# Fitting a minibinder to a TrpR-like protein

The starting design is an 83-residue helical minibinder that lies against a helix near the C-terminus of its target, a TrpR-like YerC/YecD protein from the Microgenomates group.

Target sequence: MPKMSSQKLQSVFEEELHRSFFQVIADLSTVKESRVFLEDFLGRGEMDMLTKRLAIAAFLNDGKNYTEIGKILHVSSATIATVAEKTNAKGMKLALQKMKVDKWASSMSKKFLRMFAKPSPKSKK

Starting binder: DEFDARLLGLLFKILRILGRDPRERRIVTEIVDRFPANGGSFDDALIEIFREAIRNGIDRIEFDDERERELFEEFKRYAFRRR

The two are predicted to dock like this:
């Protein structure tokens, strides 16, 4: 059996750690599963940081300025600038696109909810 | 009521899947906008959304429970009626 260097074995191991983590994330099927996992897995400060960074990216994409974002999220302009440097990265664009779909679906669902909350108009047209 | 909440939850799941395609977002939006203008009932708009889901091969949804799956199958049957 050919021997592998300890550096190569460590690199292979690290690749497997990354792959395994990404696989767990990909296999989370619902918001509830994601919440249960992430709330147990992350500390409160880590959760706040991650969720706020995603929200910053979304607000920047909507055209909000740093002052508005800082007031809404209680974050520094330095934090906003760090996220702004990455908004064009492939992974951030992917996340923003998924958030766009979620926002659209929520908007459609609210239209249906509004119809439930009122007598359904049996239009006479 | 519990039925209405389950139906809205199922609808939200379907919309999130359909919404991945910009063309489907337009189609669904037209269906929803047509609902009051065409004299259609809430049920008619809902059936049209389920028809669009079936047309796109949406047959594997992560259901919360058996009752949600039964509701989905019920609306699939309505969507196939008169075809």
């Amino acid at each position: 059996m050919p021997k592998m260097s300890s550096q190569k074995l460590q690199s292979v191991f690290e690749e497997e750690l990354h792959r395994s983590f990404f696989q767990v994330i990909a296999d989370l099927s619902t918001v509830k599963e994601s919440r249960v996992f992430l709330e147990d897995f992350l500390g409160r400060g880590e959760m706040d940081m991650l969720t706020k960074r995603l929200a910053i990216a979304a607000f920047l994409n909507d055209g909000k300025n740093y002052t508005e974002i800082g007031k809404i999220l209680h974050v520094s302009s330095a934090t906003i600038a760090t996220v702004a440097e990455k908004t064009n990265a492939k992974g951030m664009k992917l996340a923003l696109q998924k958030m766009k779909v979620d926002k659209w679906a929520s908007s459609m669902s609210k239209k249906f909810l509004r119809m439930f909350a009122k007598p359904s108009p049996k239009s006479k047209k | 009521d519990e039925f209405d909440a389950r139906l809205l939850g199922l609808l939200f799941k379907i919309l999130r899947i359909l919404g991945r395609d910009p063309r489907e977002r337009r189609i669904v939006t037209e269906i929803v906008d047509r609902f009051p203008a065409n004299g259609g009932s809430f049920d008619d708009a809902l059936i049209e959304i389920f028809r669009e889901a079936i047309r796109n091969g949406i047959d594997r949804i992560e259901f919360d429970d058996e009752r949600e799956r039964e509701l989905f199958e019920e609306f699939k049957r309505y969507a196939f009626r008169r075809r």

The binder's first two helices cover target W104, A105 and M108, and its first three converge on target F112. Binder R16 and D33 form salt bridges with target D102 and K111.

All structures and effects here are a model's predictions, unverified by experiment. Each trial mutates the template, meaning the best binder so far, and is compared with it. Mutated positions always belong to the binder.

## Trial 1: D4L/F12Y/R16L/T29L

Problem: In helix 1, D4 touches target F116, F12 rests on target A105 and S106, and R16 pairs with target D102. In helix 2, T29 hydrogen-bonds to target W104. Will the target be bound less tightly after D4L/F12Y/R16L/T29L?

Solution: Yes, far less tightly, the model predicts. It finds no reliable pose, and the four mutations cannot be judged separately. The starting design remains the template.

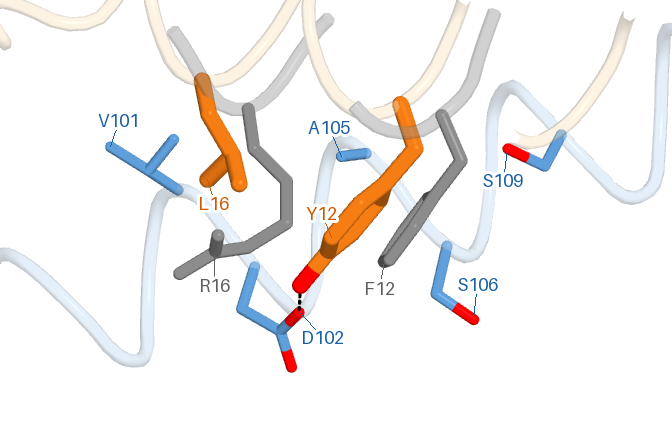
F12Y and R16L near target D102, A105 and S106, with old side chains gray, new ones orange and target residues blue. Each close-up shows one of several predicted models, with close polar atoms joined by dashes; some don't hold up in repeat predictions, and the text doesn't count them.

## Trial 2: V32N/F35Y/S41Q/A45Y

Problem: V32 packs against target M108, K111 and F112, and A45 in helix 3 also meets that F112. F35 grazes target M115, while loop residue S41 has no steady partner. Is binding lower or higher after V32N/F35Y/S41Q/A45Y?

Solution: Predicted binding is much lower, with no dependable pose. Asparagine may suit this greasy patch poorly, or tyrosine may be too large for position 45.

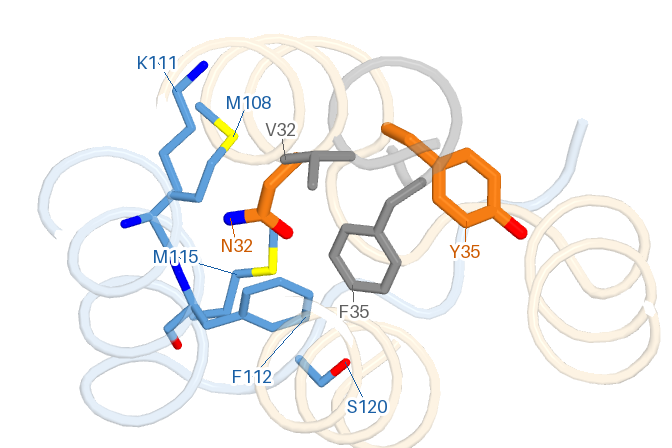
V32N and F35Y, overlaid on the template's pose, near target M108, F112 and M115.

## Trial 3: L11S/R20I/I49V

Problem: L11 and I49 reach target F112 from helices 1 and 3, and R20 brushes target V101. Should we worry that L11S/R20I/I49V might wreck binding?

Solution: Yes, binding is predicted to worsen sharply, and the placement becomes uncertain. Shrinking two side chains around the same target ring plausibly leaves it poorly covered.

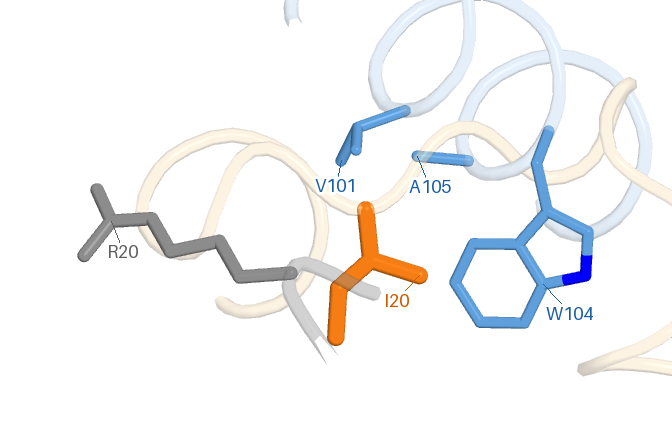
R20I, overlaid on the template's pose, near target V101 and W104.

## Trial 4: R20D

Problem: R20, in helix 1, has only that faint contact with target V101. Could R20D weaken the interaction?

Solution: Yes, the model expects a large loss and cannot settle on a pose. So slight a contact does not explain this. Reversing the charge may disturb the binder's own helix or its wider electrostatics.

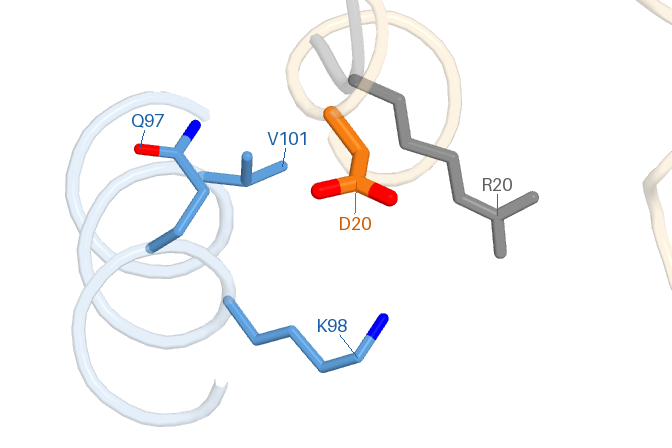
R20D, overlaid on the template's pose, near target Q97, K98 and V101.

## Trial 5: D4N/G19T/F35L/P36I

Problem: D4 lies against target F116, G19 skims target V101 and W104, and F35 skims target M115. P36 makes no lasting contact. Is binding worse or better with D4N/G19T/F35L/P36I?

Solution: Much worse in the prediction, with no convincing pose. Branched threonine may not fit where glycine did, though any of the four could be responsible.

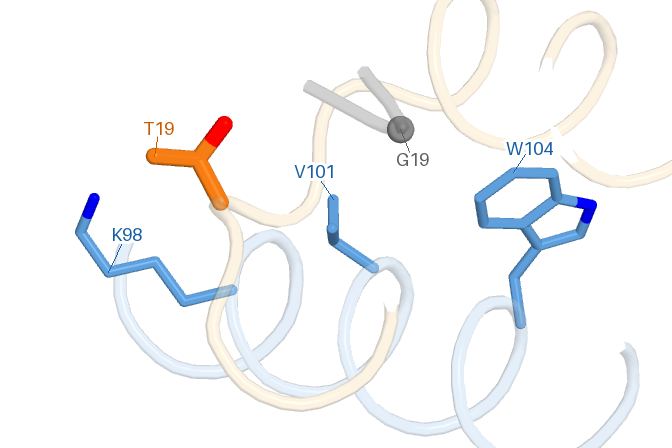
G19T, overlaid on the template's pose, near target V101 and W104.

## Trial 6: F12Y

Problem: The ring of F12 in helix 1 covers target A105 and S106. Will the target be bound less tightly after F12Y alone?

Solution: No, it is predicted to be bound more tightly. Y12 keeps both contacts and adds a hydrogen bond to target D102. The likely advantage is that its hydroxyl reaches the carboxylate at no cost in packing. This variant becomes the template.

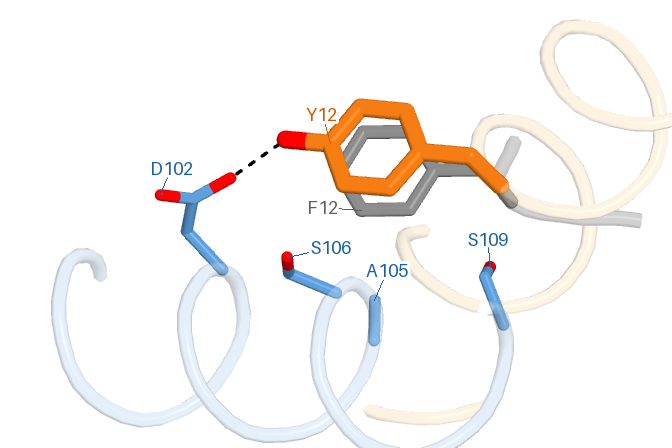
F12Y beside target D102, A105 and S106.

## Trial 7: L8M/V32M/P36A

Problem: In the new template, L8 only grazes target S109, V32 meets target M108, K111 and F112, and P36 rests on target M115. Is binding lower or higher after L8M/V32M/P36A?

Solution: Higher, by prediction. M8 packs against target F112 and L113, M32 adds target M115 to valine's contacts, and A36 still touches that M115. Long, flexible methionines probably fill this hydrophobic surface better, and alanine suits a helix better than proline.

Elsewhere, binder E62 reaches target S29, binder R25 is no longer close to the like charge of target K100, and binder T29 loses its hydrogen bond. All three mutations carry forward.

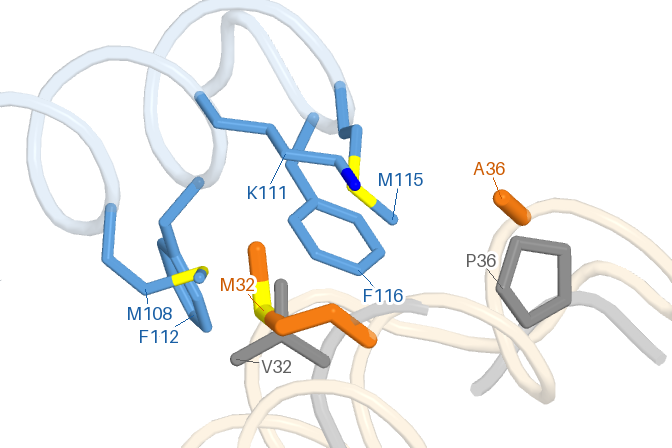
V32M and P36A beside target M108, F112 and M115.

## Trial 8: R25Q/R26E/T29V/E62P

Problem: In helix 2, R25 lies on target W104, R26 has no steady partner, and T29 brushes target W104 and M108. Loop residue E62 touches target S29. Should we fear for binding with R25Q/R26E/T29V/E62P?

Solution: No, the model expects it to improve. Q25 stays on target W104, V29 packs against target M108, E26 remains unengaged, and P62 skims target S29 and T30. Binder M32 and A36 now reach target F116, while binder D33 loses its salt bridge.

Extra nonpolar packing may help, as may less positive charge facing a lysine-rich target. All four join the template.

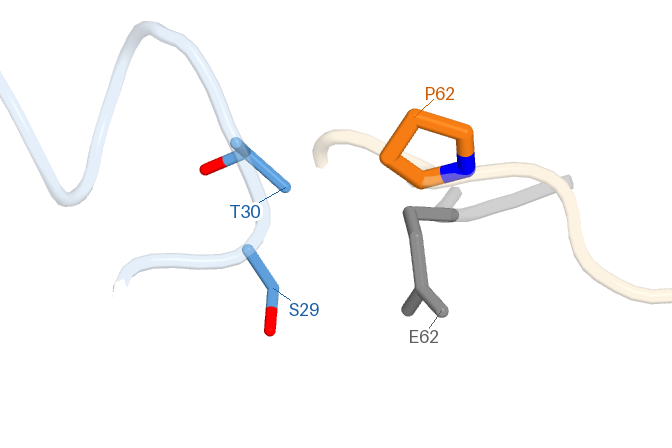
E62P beside target S29 and T30.

## Trial 9: L15Q/R16Y/M32K/P62A

Problem: L15 contacts target W104, A105, M108 and S109, and R16 pairs with target D102 and touches A105. M32 spans target M108, K111, F112, M115 and F116, while P62 grazes target S29 and T30. Could L15Q/R16Y/M32K/P62A weaken the interaction?

Solution: Yes, the predicted weakening is severe, and no reliable pose emerges. Burying polar glutamine and charged lysine at two central hydrophobic positions is a likely cause.

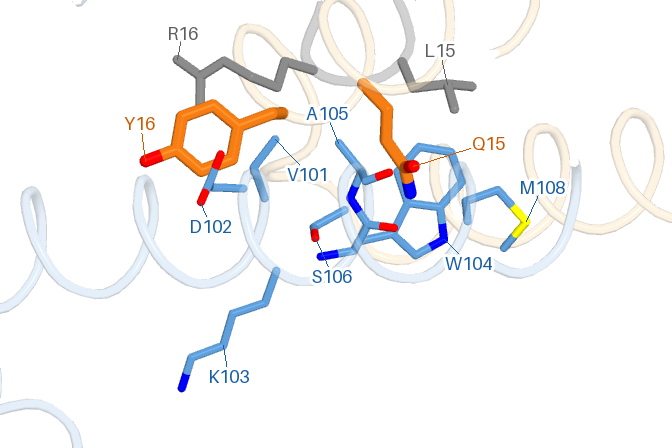
L15Q and R16Y, overlaid on the template's pose, near target D102, W104 and M108.

## Trial 10: D4L/R16L/F35M/L46Y

Problem: D4 now has no steady contact, and R16 still forms its salt bridge to target D102. F35 rests on target F116, and L46 in helix 3 on target F112. Is binding worse or better with D4L/R16L/F35M/L46Y?

Solution: Better, the model predicts, and this becomes the template. L4 gains target L113, and L16 packs against target V101, D102 and A105. M35 and Y46 keep their predecessors' partners. Hydrophobic coverage at both ends of helix 1 may outweigh the lost salt bridge.

Three mutations from trial 1 are now in the template. That casts suspicion on the fourth, T29L, although the surrounding sequence has also changed.

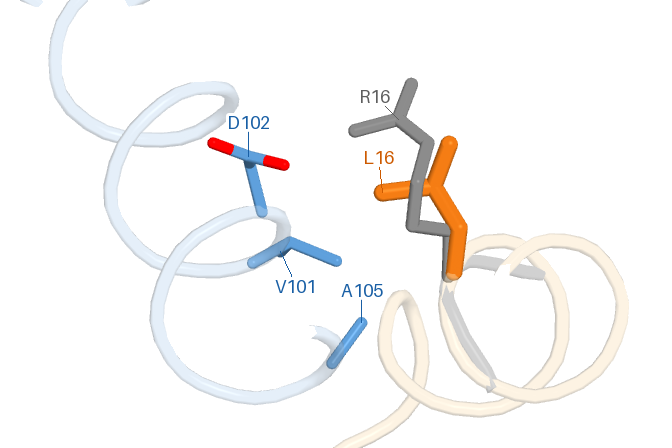
R16L beside target V101, D102 and A105.

## Trial 11: M8R/L16A/R20K/F42S

Problem: M8 touches target S109, F112 and L113, L16 covers target V101, D102 and A105, and R20 skims that V101. F42 in helix 3 meets target F112 and F116. Will the target be bound less tightly after M8R/L16A/R20K/F42S?

Solution: Yes, far less tightly in the model, with no trustworthy pose. Three hydrophobic side chains become charged or small, which probably strips away too much packing.

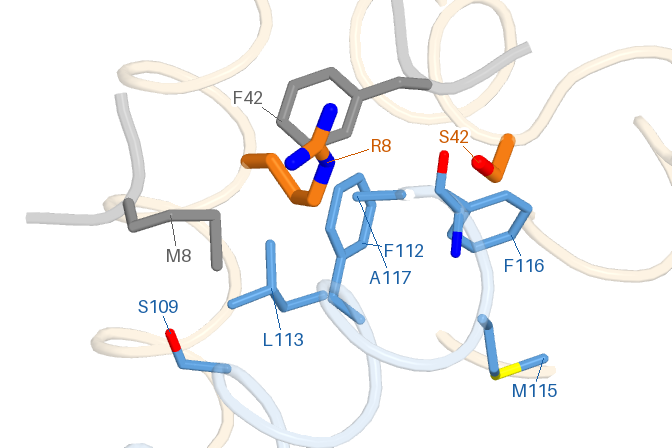
M8R and F42S, overlaid on the template's pose, near target F112, L113 and F116.

## Trial 12: M35F/A36L/F63V

Problem: M35 and A36 both lie against target F116, and loop residue F63 brushes target T30. Is binding lower or higher after M35F/A36L/F63V?

Solution: Computed binding is far lower, and the pose is unresolved. Earlier templates accept F35, so crowding by L36 or weaker support for the binder's fold from V63 seems more likely.

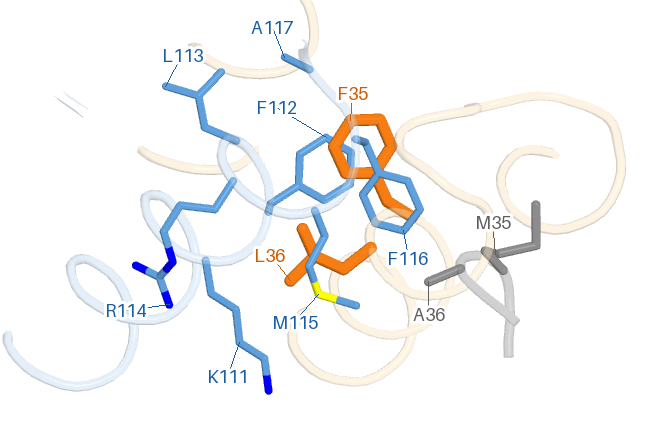
A36L and M35F, overlaid on the template's pose, near target M115 and F116.

## Trial 13: L16F

Problem: L16 sits against target V101, D102 and A105. Should we worry that L16F might spoil binding?

Solution: Yes, binding is predicted to worsen. F16 keeps target V101 and D102 but loses A105. The rigid ring apparently cannot tuck in beside that small residue as leucine does, so L16 stays.

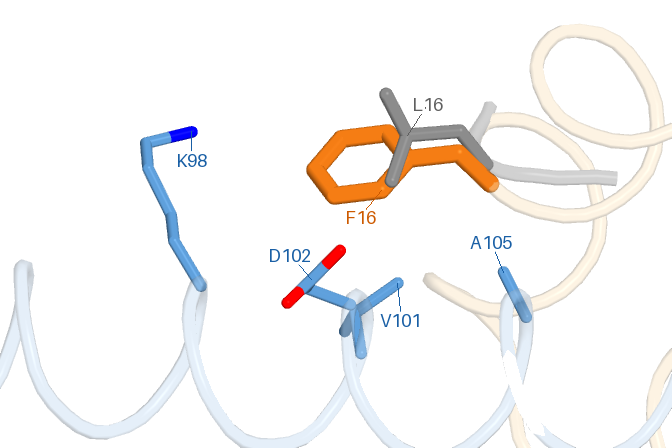
L16F beside target V101, D102 and A105.

## Trial 14: R20D/Q25Y/F42L/Y46F

Problem: R20 grazes target V101, and Q25 rests on target W104. F42 and Y46 flank target F112, with F42 also reaching target F116. Could R20D/Q25Y/F42L/Y46F weaken the interaction?

Solution: Yes, the model expects a steep drop and offers no firm pose. R20D is very damaging alone in trial 4, so this says little about the other three.

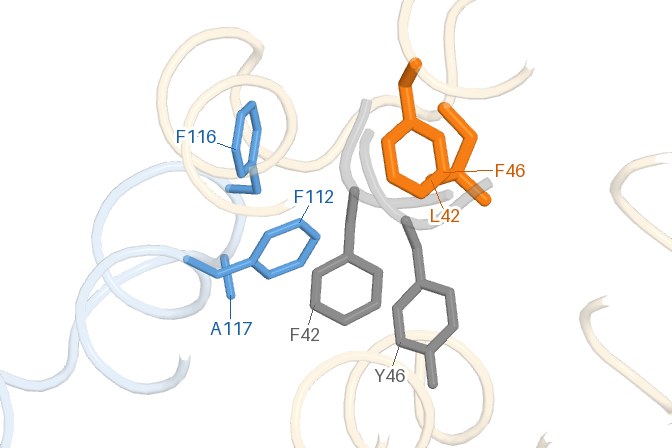
F42L and Y46F, overlaid on the template's pose, near target F112 and F116.

## Trial 15: M8L/L15F/L16F/D33Y

Problem: M8, L15 and L16 line helix 1, together covering the target from V101 to L113. D33 only skims target K111 and M115. Is binding worse or better with M8L/L15F/L16F/D33Y?

Solution: Much worse, by prediction, with no reliable placement. L16F is already unfavorable alone, and a second ring beside it may add crowding.

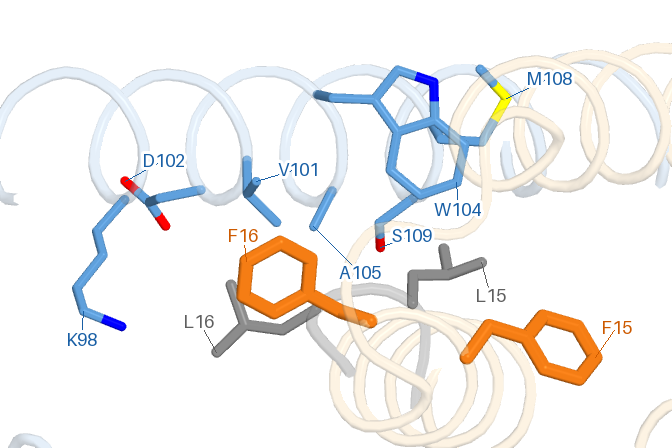
L15F and L16F, overlaid on the template's pose, near target V101, W104 and A105.

## Trial 16: L15F/M32F/A36V/P62R

Problem: L15 and M32 meet at target M108, and M32 extends to target F116, which A36 also touches. P62 now rests on target S29. Will the target be bound less tightly after L15F/M32F/A36V/P62R?

Solution: Yes, the predicted hold is looser, and the binder shifts. F15 adds target F112, and R62 hydrogen-bonds to target S29. However, F32 loses target M108 and F116, and V36 moves to target M115. Binder L7 gains contacts, but binder L4 leaves target L113 and binder M8 leaves target F112. The bulkier side chains seem to push the helices out of their better fit.

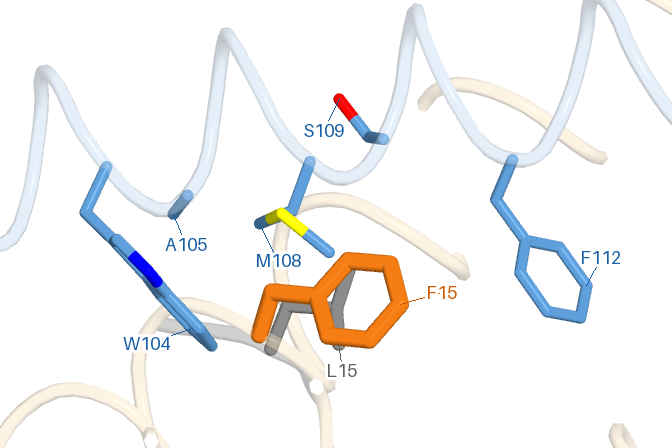
L15F beside target W104, M108 and F112.

## Trial 17: L15A/A36V/P62S

Problem: L15 contacts target W104, A105, M108 and S109, A36 touches target F116, and P62 touches target S29. Is binding lower or higher after L15A/A36V/P62S?

Solution: Far lower, the model predicts. A15 retains only target A105 and M108, while V36 and S62 have no steady partners. The binder shifts, gaining some helix 1 contacts, but its M8, L16 and V29 each lose one. Alanine probably leaves a gap beside target W104.

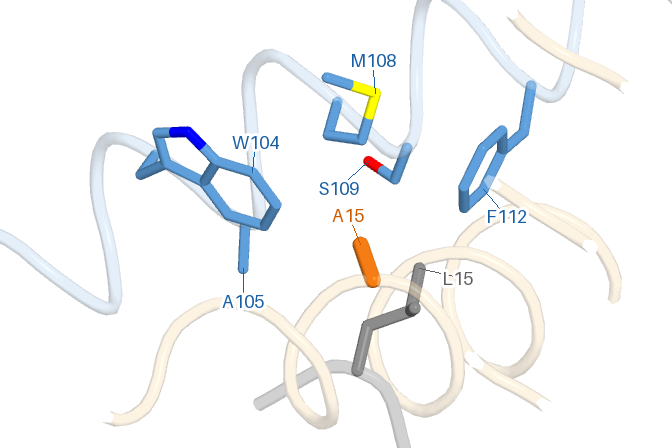
L15A beside target W104, A105 and M108.

## Trial 18: M8V/Q25V/M32Y/F63Y

Problem: M8 and M32 approach target F112 from different helices, Q25 lies on target W104, and F63 grazes target T30. Should we fear for binding with M8V/Q25V/M32Y/F63Y?

Solution: Yes, it is predicted to fall sharply, with no dependable pose. Short valine and rigid tyrosine may both lack methionine's adaptable reach, though neither is tested alone.

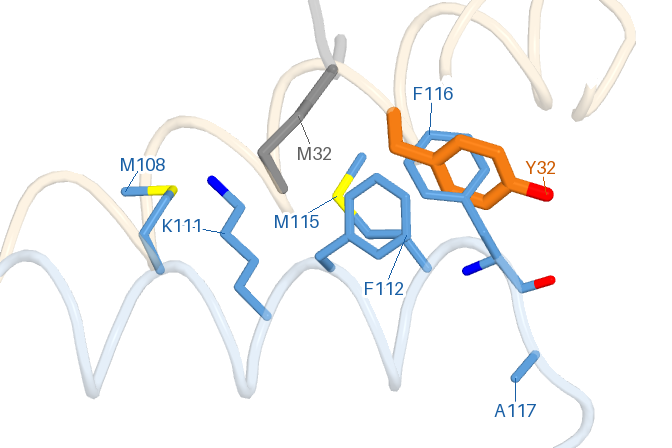
M32Y, overlaid on the template's pose, near target M108, F112 and F116.

## What this target wants from a binder

The best design is the template from trial 10, which combines the mutations of trials 6, 7, 8 and 10. It is predicted to bind far better than the start, through a confidently modelled interface.

Final binder: DEFLARLMGLLYKILLILGRDPREQEIVVEIMDRMAANGGSFDDAYIEIFREAIRNGIDRIPFDDERERELFEEFKRYAFRRR

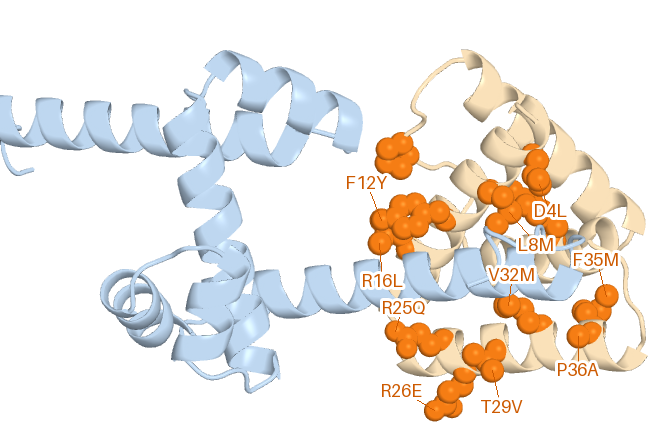
The final complex, with the target pale blue, the binder pale orange and side chains that differ from the start as orange spheres.

The predictions favor a close hydrophobic fit along the target helix from V101 to F116. Target F112 is the hub, surrounded by binder M8, L11, M32, F42, A45, Y46 and I49. Binder L15, Q25, V28 and V29 cover target W104 and M108, while binder L4, M35 and A36 extend the interface over target L113 and F116.

On the binder, the models prefer flexible methionines at 8 and 32, leucine at 15 and a small residue at 36, though this evidence comes from grouped mutations. Single mutations support tyrosine at 12, which hydrogen-bonds to target D102, and leucine over phenylalanine at 16. Both starting salt bridges appear dispensable.

The predictions argue against aspartate at binder position 20, polar or undersized replacements in the hydrophobic center, and rigid rings at 15, 16 or 32.